Interviewer: The starting design is a nanobody against the ribosomal subunit interface protein from Bacillales, possibly a single domain of it.

The target sequence is: MIRFEIHGDNLTITDAIRNYIEEKIGKLERYFNDVPNAVAHVKVKTYSNSATKIEVTIPLKNVTLRAEERNDDLYAGIDLINNKLERQVSKI

The nanobody sequence is: QVQLQESGGGLVQAGGSLRLSCAASGNISSIIYMGWYRQAPGKEREFVAGIVRSDTFYADSVKGRFTISRDNAKNTVYLQMNSLKPEDTAVYYCAADDFRYRRDYWGQGTQVTVSS

Predicted structure:
């Protein structure tokens, strides 16, 4: 099971944002062989009322998965990050 | 400002069904996420179901029993609750996230009581 540490910079991480991150990125654990205590570090920063940067880092035993995305739609940004991370993890 | 109004709660026997409604009004143009949460006495509020555009997602405890849907014409989100169990007894809250104003919005809650 992936644990999540989610931090907002100039933005409140609402229950909605937290649940979406955990639902989307949490499904990556199906690719994690022998990594029972993985931690996903998520940073979300707002530069203006619409522009957002999202960074996700997941340290694993032999590799660190990392992706970042800038998007005016936070939820679309999370989708794109998940796609990037899925491509990385599918190659291990 | 956004207002959320829940309806459809009540008392039902185990195995029964209820449909909750959440009507959104006000400055709703920036609302992308809507969802349902619940809080039983003495417990922390927990996620039940959410919808982002057409994507739906559910807590494991309700998968297969609950369905969230949205009627954009009415700005209303529904929670169809089937095969209800006594552990589903809680106050159910509708929530919306308004990223533009850095706020979330909550309804007043509606009581759902499932008797055995």
């Amino acid at each position: 099971m992936i644990r999540f540490e989610i931090h907002g910079d100039n933005l409140t991480i609402t229950d909605a944002i937290r649940n979406y991150i955990e639902e989307k990125i949490g499904k990556l654990e199906r690719y994690f062989n022998d990594v029972p205590n993985a931690v996903a570090h998520v940073k979300v920063k707002t530069y203006s009322n619409s522009a957002t940067k999202i960074e996700v880092t997941i340290p694993l035993k032999n590799v660190t998965l990392r992706a970042e995305e800038r998007n005016d739609d936070l939820y679309a940004g999370i989708d794109l990050i998940n796609n990037k991370l899925e491509r990385q993890v599918s190659k291990i | 400002q956004v207002q959320l109004q829940e309806s459809g709660g009540g008392l039902v026997q185990a195995g029964g069904s209820l449909r909750l409604s959440c009507a959104a009004s006000g400055n709703i143009s920036s609302i992308i996420y809507m969802g349902w949460y619940r809080q039983a006495p003495g417990k922390e509020r927990e996620f039940v179901a959410g919808i982002v555009r057409s994507d739906t997602f559910y807590a494991d405890s309700v998968k297969g029993r609950f369905t969230i849907s949205r009627d954009n014409a009415k700005n209303t989100v529904y929670l169809q609750m089937n095969s209800l169990k006594p552990e589903d007894t809680a106050v159910y809250y509708c929530a919306a996230d308004d990223f533009r104003y850095r706020r979330d919005y909550w309804g007043q809650g509606t009581q759902v009581t499932v008797s055995s």

How does it sit?

Designer: Mostly against the target's helices. Numbering sequentially along each chain, binder Ile32, Tyr33 and Val52 gather around target Tyr75, while binder Phe57 lies against target Asn19, Tyr20 and Glu23. CDR3 reaches target Leu11, Thr14 and Leu74, and the framework meets target Asp15 and Asn19. All structures and effects here are computed predictions for the interface, not measurements.

Interviewer: Binder Asp97, in CDR3, hydrogen-bonds to target Thr14 and Tyr75 and rests against Ala16. Evaluate the effect of D97V on affinity.

Designer: Predicted affinity falls sharply, and the nanobody cannot be placed with confidence. Valine's side chain cannot accept hydrogen bonds, which probably explains the loss. The starting design remains the baseline.

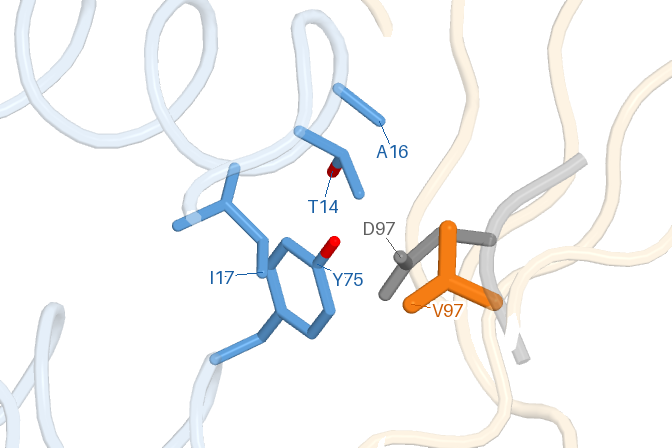
D97V beside target Thr14, Ala16, Ile17 and Tyr75, with the old side chain gray, the new one orange and target residues blue. In every panel, a dashed line is a polar contact in that particular model; the description keeps to bonds found in a majority of the models.

Interviewer: Also in CDR3, Phe99 contacts target Leu11, Thr52 and Leu74, and Asp104 contacts target Thr14. Is F99Y with D104V expected to increase affinity?

Designer: Yes, an increase is expected, and both replacements enter the baseline. Tyr99 sits against target Leu11, Ile17, Leu74 and Tyr75 and hydrogen-bonds to the Leu74 backbone. Val104 stays against Thr14. Binder Arg100 gains a bond to the backbone of target Asp72, while Asp97 loses its bond to Tyr75. The added hydroxyl may help, but neither replacement can be credited alone.

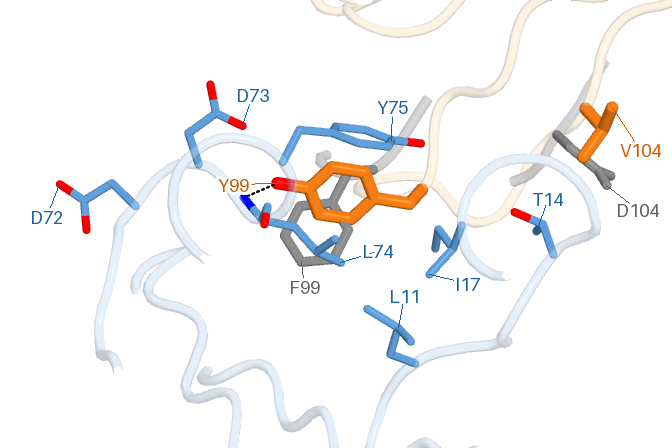
F99Y and D104V with target Leu11, Thr14, Leu74 and Tyr75.

Interviewer: Ile32, in CDR1, leans on target Tyr75. Is I32G deleterious to binding?

Designer: Yes, strongly so in the prediction, which yields no reliable placement. Glycine removes a hydrophobic contact and makes the loop more flexible; either could matter in this setting. We keep the baseline.

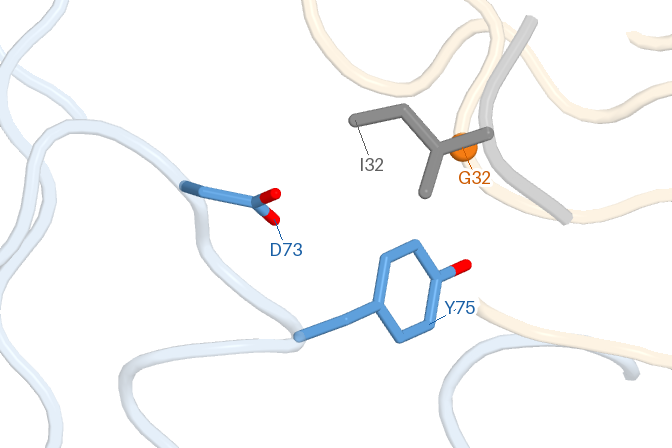
I32G near target Asp73 and Tyr75.

Interviewer: Arg53, in CDR2, forms a salt bridge with target Asp73, and Arg102, in CDR3, only grazes target Asn10. Would the R53Y, R102F variant keep, gain or lose binding?

Designer: It is likely to lose a great deal, and its position on the target is uncertain. Removing a positive charge beside an aspartate is a plausible cause, though this design cannot separate the replacements. Neither is kept.

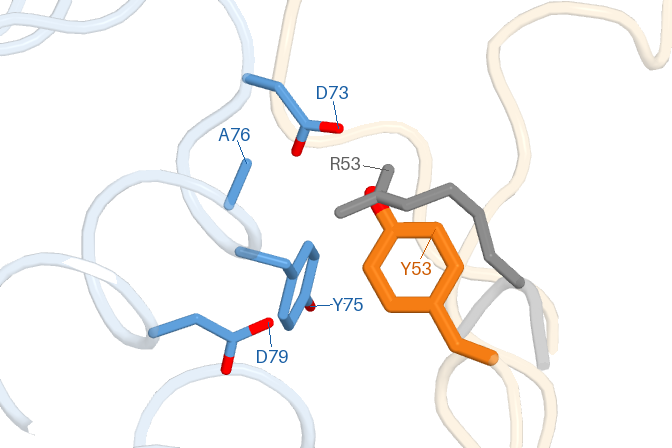
R53Y near target Asp73, Tyr75, Ala76 and Asp79.

Interviewer: Now evaluate I32G together with R102F, again replacing the isoleucine on target Tyr75 and the arginine near target Asn10.

Designer: Predicted affinity increases, making this the baseline. Gly32 hardly reaches Tyr75, but Phe102 settles among target Leu11, Ile17, Val44, Thr46 and Leu74. Binder Asp97 regains its bond to Tyr75, while Arg53 loses its bridge to Asp73 and Tyr99 its bond to Leu74. Since I32G alone fares badly on the same background, R102F accounts for the difference, probably by burying a ring in a largely hydrophobic patch.

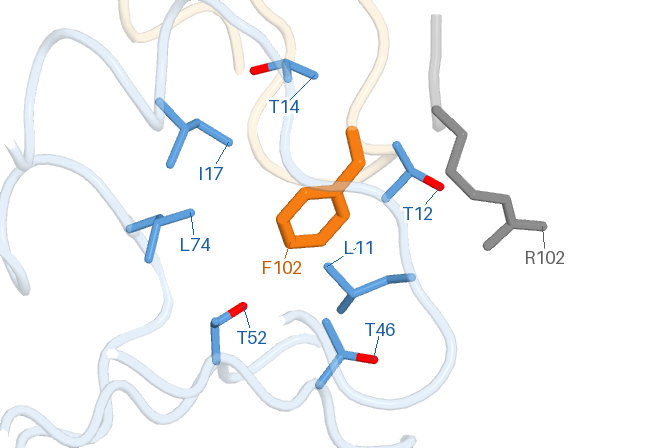
R102F with target Leu11, Ile17, Thr46 and Leu74.

Interviewer: Binder Arg53 now rests on target Ala76 and pairs with Asp79. Is R53Y alone expected to increase affinity?

Designer: No, a large decrease is expected. Tyr53 hydrogen-bonds to target Asp73, but the salt bridge is gone. With Asp73 and Asp79 both nearby, this spot seems to suit a positive charge. Arginine stays.

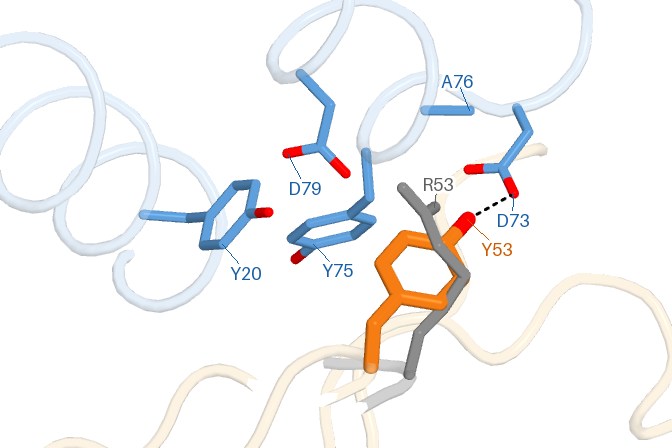
R53Y with target Asp73, Ala76 and Asp79.

Interviewer: Consider R53P, D55N and D97N together. Arg53 pairs with target Asp79. Asp55, also in CDR2, bonds to target Tyr20 and pairs with Lys24, but lies near the like-charged Asp79. Asp97 bonds to target Thr14 and Tyr75. Is the combination deleterious?

Designer: Yes, it is predicted to be severely deleterious, with no trustworthy docking. All three positions lose their charge, and proline also constrains the backbone, so the cause cannot be singled out. The baseline stands.

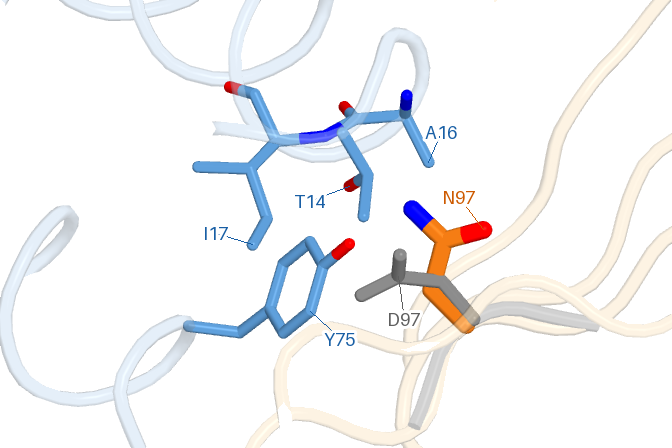
D97N, laid onto the earlier design's pose, with target Thr14, Ala16, Ile17 and Tyr75.

Interviewer: What about D55V, D97S and F102Y? The aspartates have those same partners, and Phe102 occupies the patch around target Leu11. Is binding kept, gained or lost?

Designer: A heavy loss is likely, so none is carried forward. Val55 touches target Tyr20 and Glu23, but Ser97 makes no lasting contact. Tyr102 hydrogen-bonds to target Thr52 and keeps Leu11 and Thr46, while losing Ile17, Val44 and Leu74. Serine may be too short, and the hydroxyl may draw the ring out of its patch, but their shares are unknown.

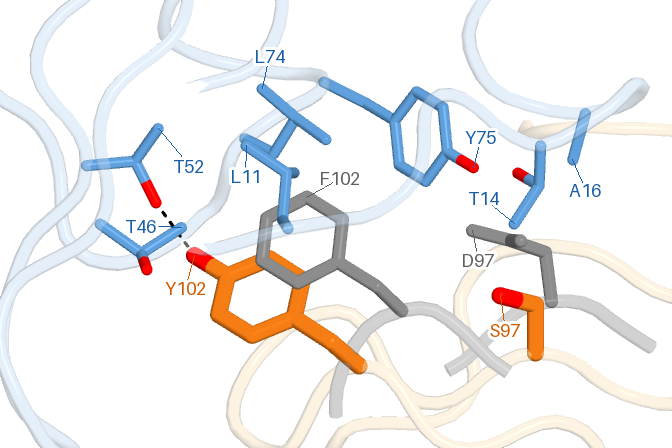
F102Y and D97S with target Leu11, Thr14, Thr52 and Tyr75.

Interviewer: Evaluate D55Y alone, at the aspartate that meets target Tyr20 and Lys24 and lies close to Asp79.

Designer: Predicted affinity rises, and Tyr55 joins the baseline. Its ring lies along target Tyr20, Glu23 and Lys24, and it hydrogen-bonds to Glu23 and Lys27. Binder Tyr33 also gains contacts with target Asn19 and Tyr20. Broader packing and relief from repulsion by Asp79 apparently outweigh the lost salt bridge.

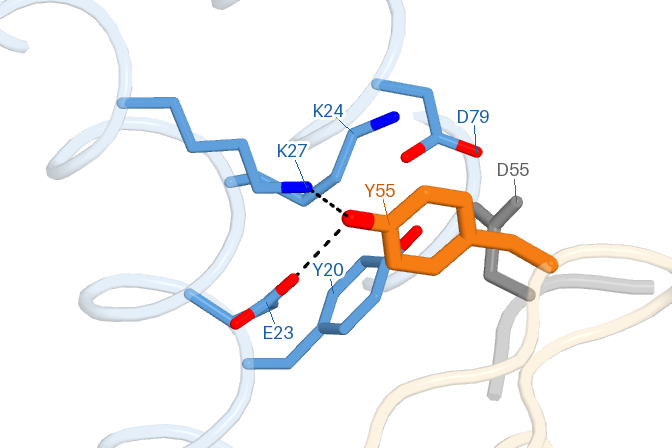
D55Y with target Tyr20, Glu23, Lys24, Lys27 and Asp79.

Interviewer: Gly32 brushes target Tyr75. Its neighbor Tyr33 contacts target Ala16, Asn19, Tyr20 and Tyr75, and Arg53 now bridges target Asp73 and Asp79. Are G32T, Y33K and R53Y together expected to increase affinity?

Designer: No, a steep decrease is expected, without a dependable pose. R53Y is already unfavorable alone, and lysine puts a charge where a ring was packed. This says little about Thr32. The baseline is unchanged.

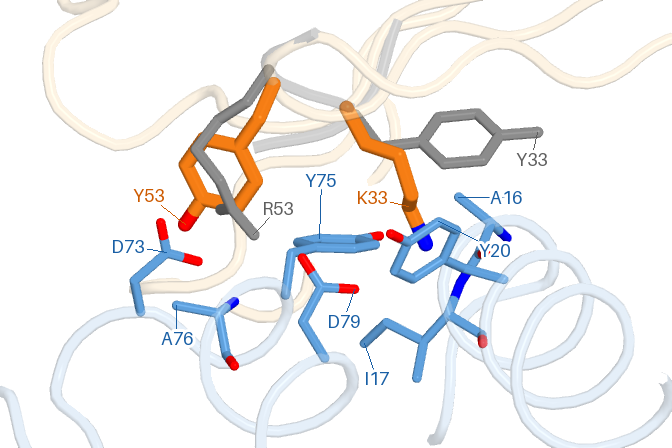
Y33K and R53Y, laid onto the earlier design's pose, with target Ala16, Tyr20, Asp73, Tyr75 and Asp79.

Interviewer: Asp97 still bonds to target Thr14 and Tyr75, and Phe102 still sits by target Leu11, Ile17 and Leu74. Is D97H with F102Y deleterious?

Designer: Yes, markedly in the prediction, and the complex is left unresolved. Histidine is bulkier than aspartate and lacks its negative charge, while tyrosine adds polarity to a hydrophobic site. Either could be responsible, and both are dropped.

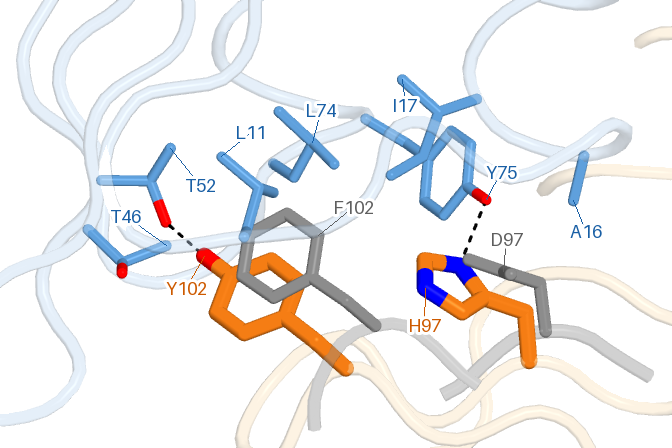
F102Y and D97H with target Leu11, Ile17, Leu74 and Tyr75.

Interviewer: Tyr33 hydrogen-bonds to target Asn19 alongside its packing. In CDR3, Tyr101 has no consistent contact and Arg103 skims target Thr14. Would Y33F, Y101L and R103K together keep, gain or lose binding?

Designer: A gain is likely, and all three pass into the baseline. Phe33 retains target Ala16 and Tyr75 but gives up Asn19 and Tyr20. Framework Tyr37 recovers its starting contacts, touching target Asp15 and bonding to Asn19 and the Ala16 backbone. Removing the hydroxyl may free Asn19 for Tyr37. Leu101 and Lys103 remain peripheral, though their contribution cannot be excluded.

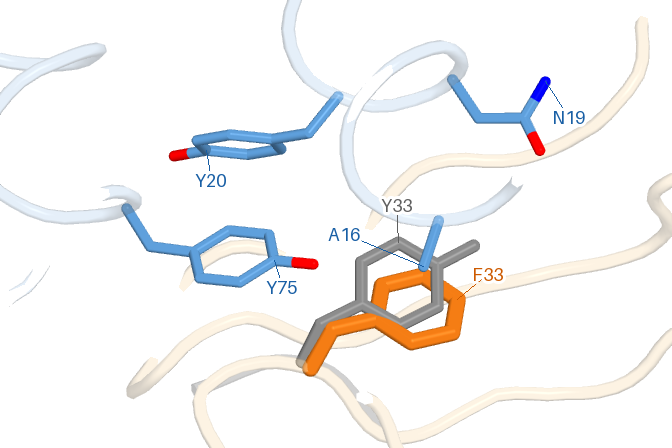
Y33F with target Ala16, Asn19, Tyr20 and Tyr75.

Interviewer: Evaluate D97Y. The aspartate bonds to target Thr14 and Tyr75 and also touches Ala16 and Ile17.

Designer: Predicted affinity drops greatly. Tyr97 contacts target Leu74 and Tyr75, but the nanobody shifts: binder Tyr37 and Phe47 lose their hold on target Asn19, and Tyr55 loses its bond to Glu23. The ring probably cannot reproduce the compact carboxylate's hydrogen bonds. Asp97 stays.

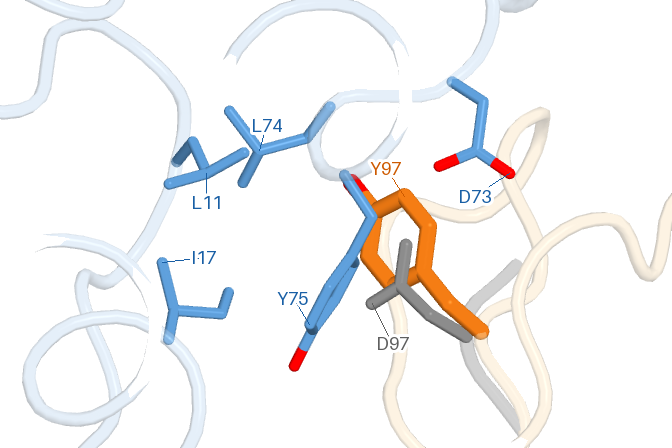
D97Y, with the old binder laid onto the new pose, near target Leu74 and Tyr75.

Interviewer: Arg53 pairs with target Asp73 and Asp79, and Tyr55 bonds to target Glu23 and Lys27. Is R53Y with Y55D expected to increase affinity?

Designer: No, a large decrease is expected, and the baseline holds. Tyr53 bonds to Asp73 and touches target Tyr75. Asp55 recovers target Tyr20 and Lys24 but again lies near Asp79, now without the arginine that might offset the repulsion. Each change is unfavorable in earlier comparisons, so both probably contribute.

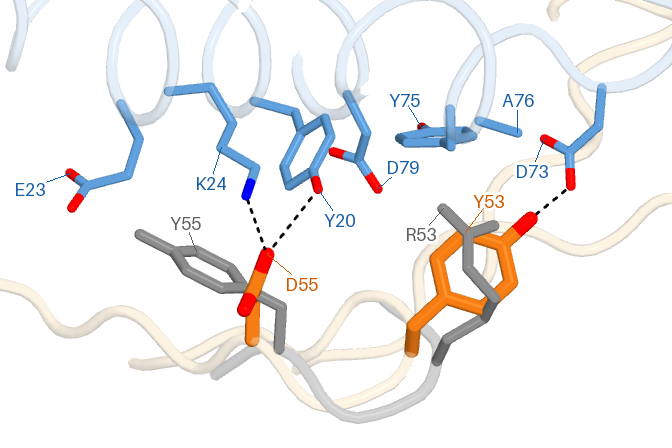
Y55D and R53Y with target Tyr20, Lys24, Asp73 and Asp79.

Interviewer: Tyr55 lies along target Tyr20, Glu23 and Lys24, while Tyr99 now rests on target Asp72, Asp73 and Tyr75. Is reverting both, with Y55D and Y99F, deleterious?

Designer: Yes, the predicted loss is large, so both tyrosines stay. Asp55 returns to its earlier partners, Phe99 keeps Asp73 and Tyr75 but loses Asp72, and several framework contacts disappear. Position 55 is the likelier cause, given the earlier result for D55Y, but it is not isolated here.

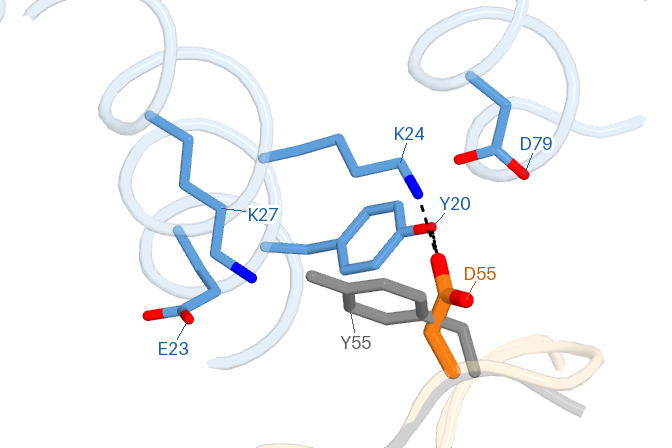
Y55D with target Tyr20, Glu23, Lys24, Lys27 and Asp79.

Interviewer: Phe33 contacts target Ala16 and Tyr75, Tyr99 contacts target Asp72, Asp73 and Tyr75, and neighboring Arg100 just reaches target Ser50 and Asp72. Would F33L, Y99H and R100V together keep, gain or lose binding?

Designer: They are likely to keep it at about the same level, so the baseline is retained. Leu33 has the same partners as phenylalanine, His99 keeps Asp73 and Tyr75, and Val100 makes no persistent contact. These positions seem tolerant, although opposing effects could cancel.

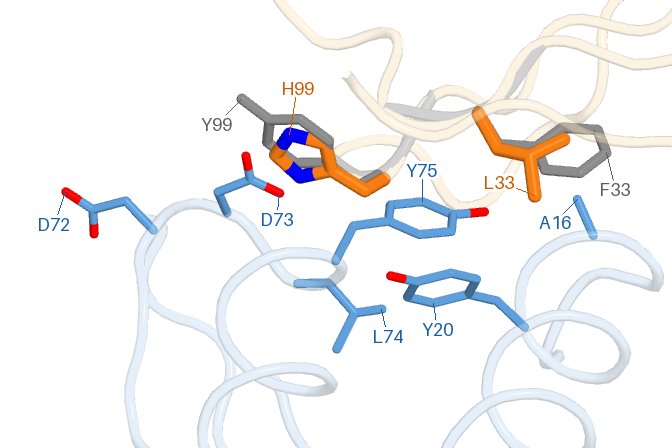
Y99H and F33L with target Ala16, Asp72, Asp73 and Tyr75.

Interviewer: Which design is best overall?

Designer: The one carrying I32G, Y33F, D55Y, F99Y, Y101L, R102F, R103K and D104V. It is predicted to bind far better than the start, with a confidently modelled interface.

Its sequence is: QVQLQESGGGLVQAGGSLRLSCAASGNISSIGFMGWYRQAPGKEREFVAGIVRSYTFYADSVKGRFTISRDNAKNTVYLQMNSLKPEDTAVYYCAADDYRLFKVYWGQGTQVTVSS

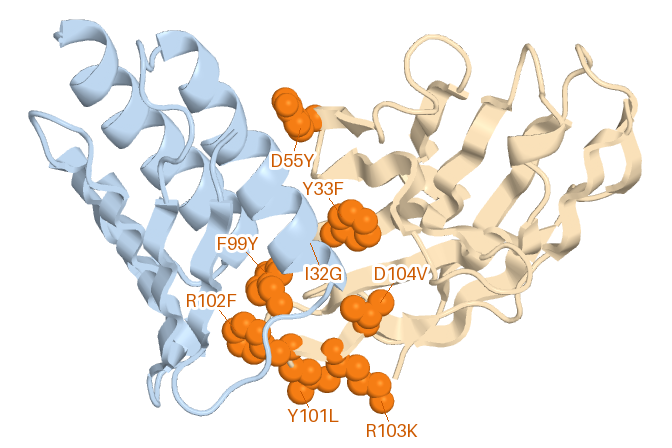
The final complex, with the target pale blue, the binder pale orange and side chains that differ from the start as orange spheres.

Interviewer: What does this target want from a binder?

Designer: The predictions favor aspartate at binder position 97, bonding to target Thr14 and Tyr75, and arginine at 53, facing target Asp73 and Asp79. They favor phenylalanine at 102 for the patch around target Leu11, Ile17 and Leu74, and tyrosine at 55 along the helix bearing Tyr20, Glu23 and Lys24. Binder Tyr37, Phe47, Val52 and Phe57 support these around target Asn19 and Tyr20. There seems to be more freedom in the hydrophobic residue at 33 and the ring at 99.

They argue against replacing Asp97, removing the charge at 53, or restoring an acid at 55 near target Asp79. Tyrosine at 102 and lysine at 33 also look risky, though both appear only alongside other replacements.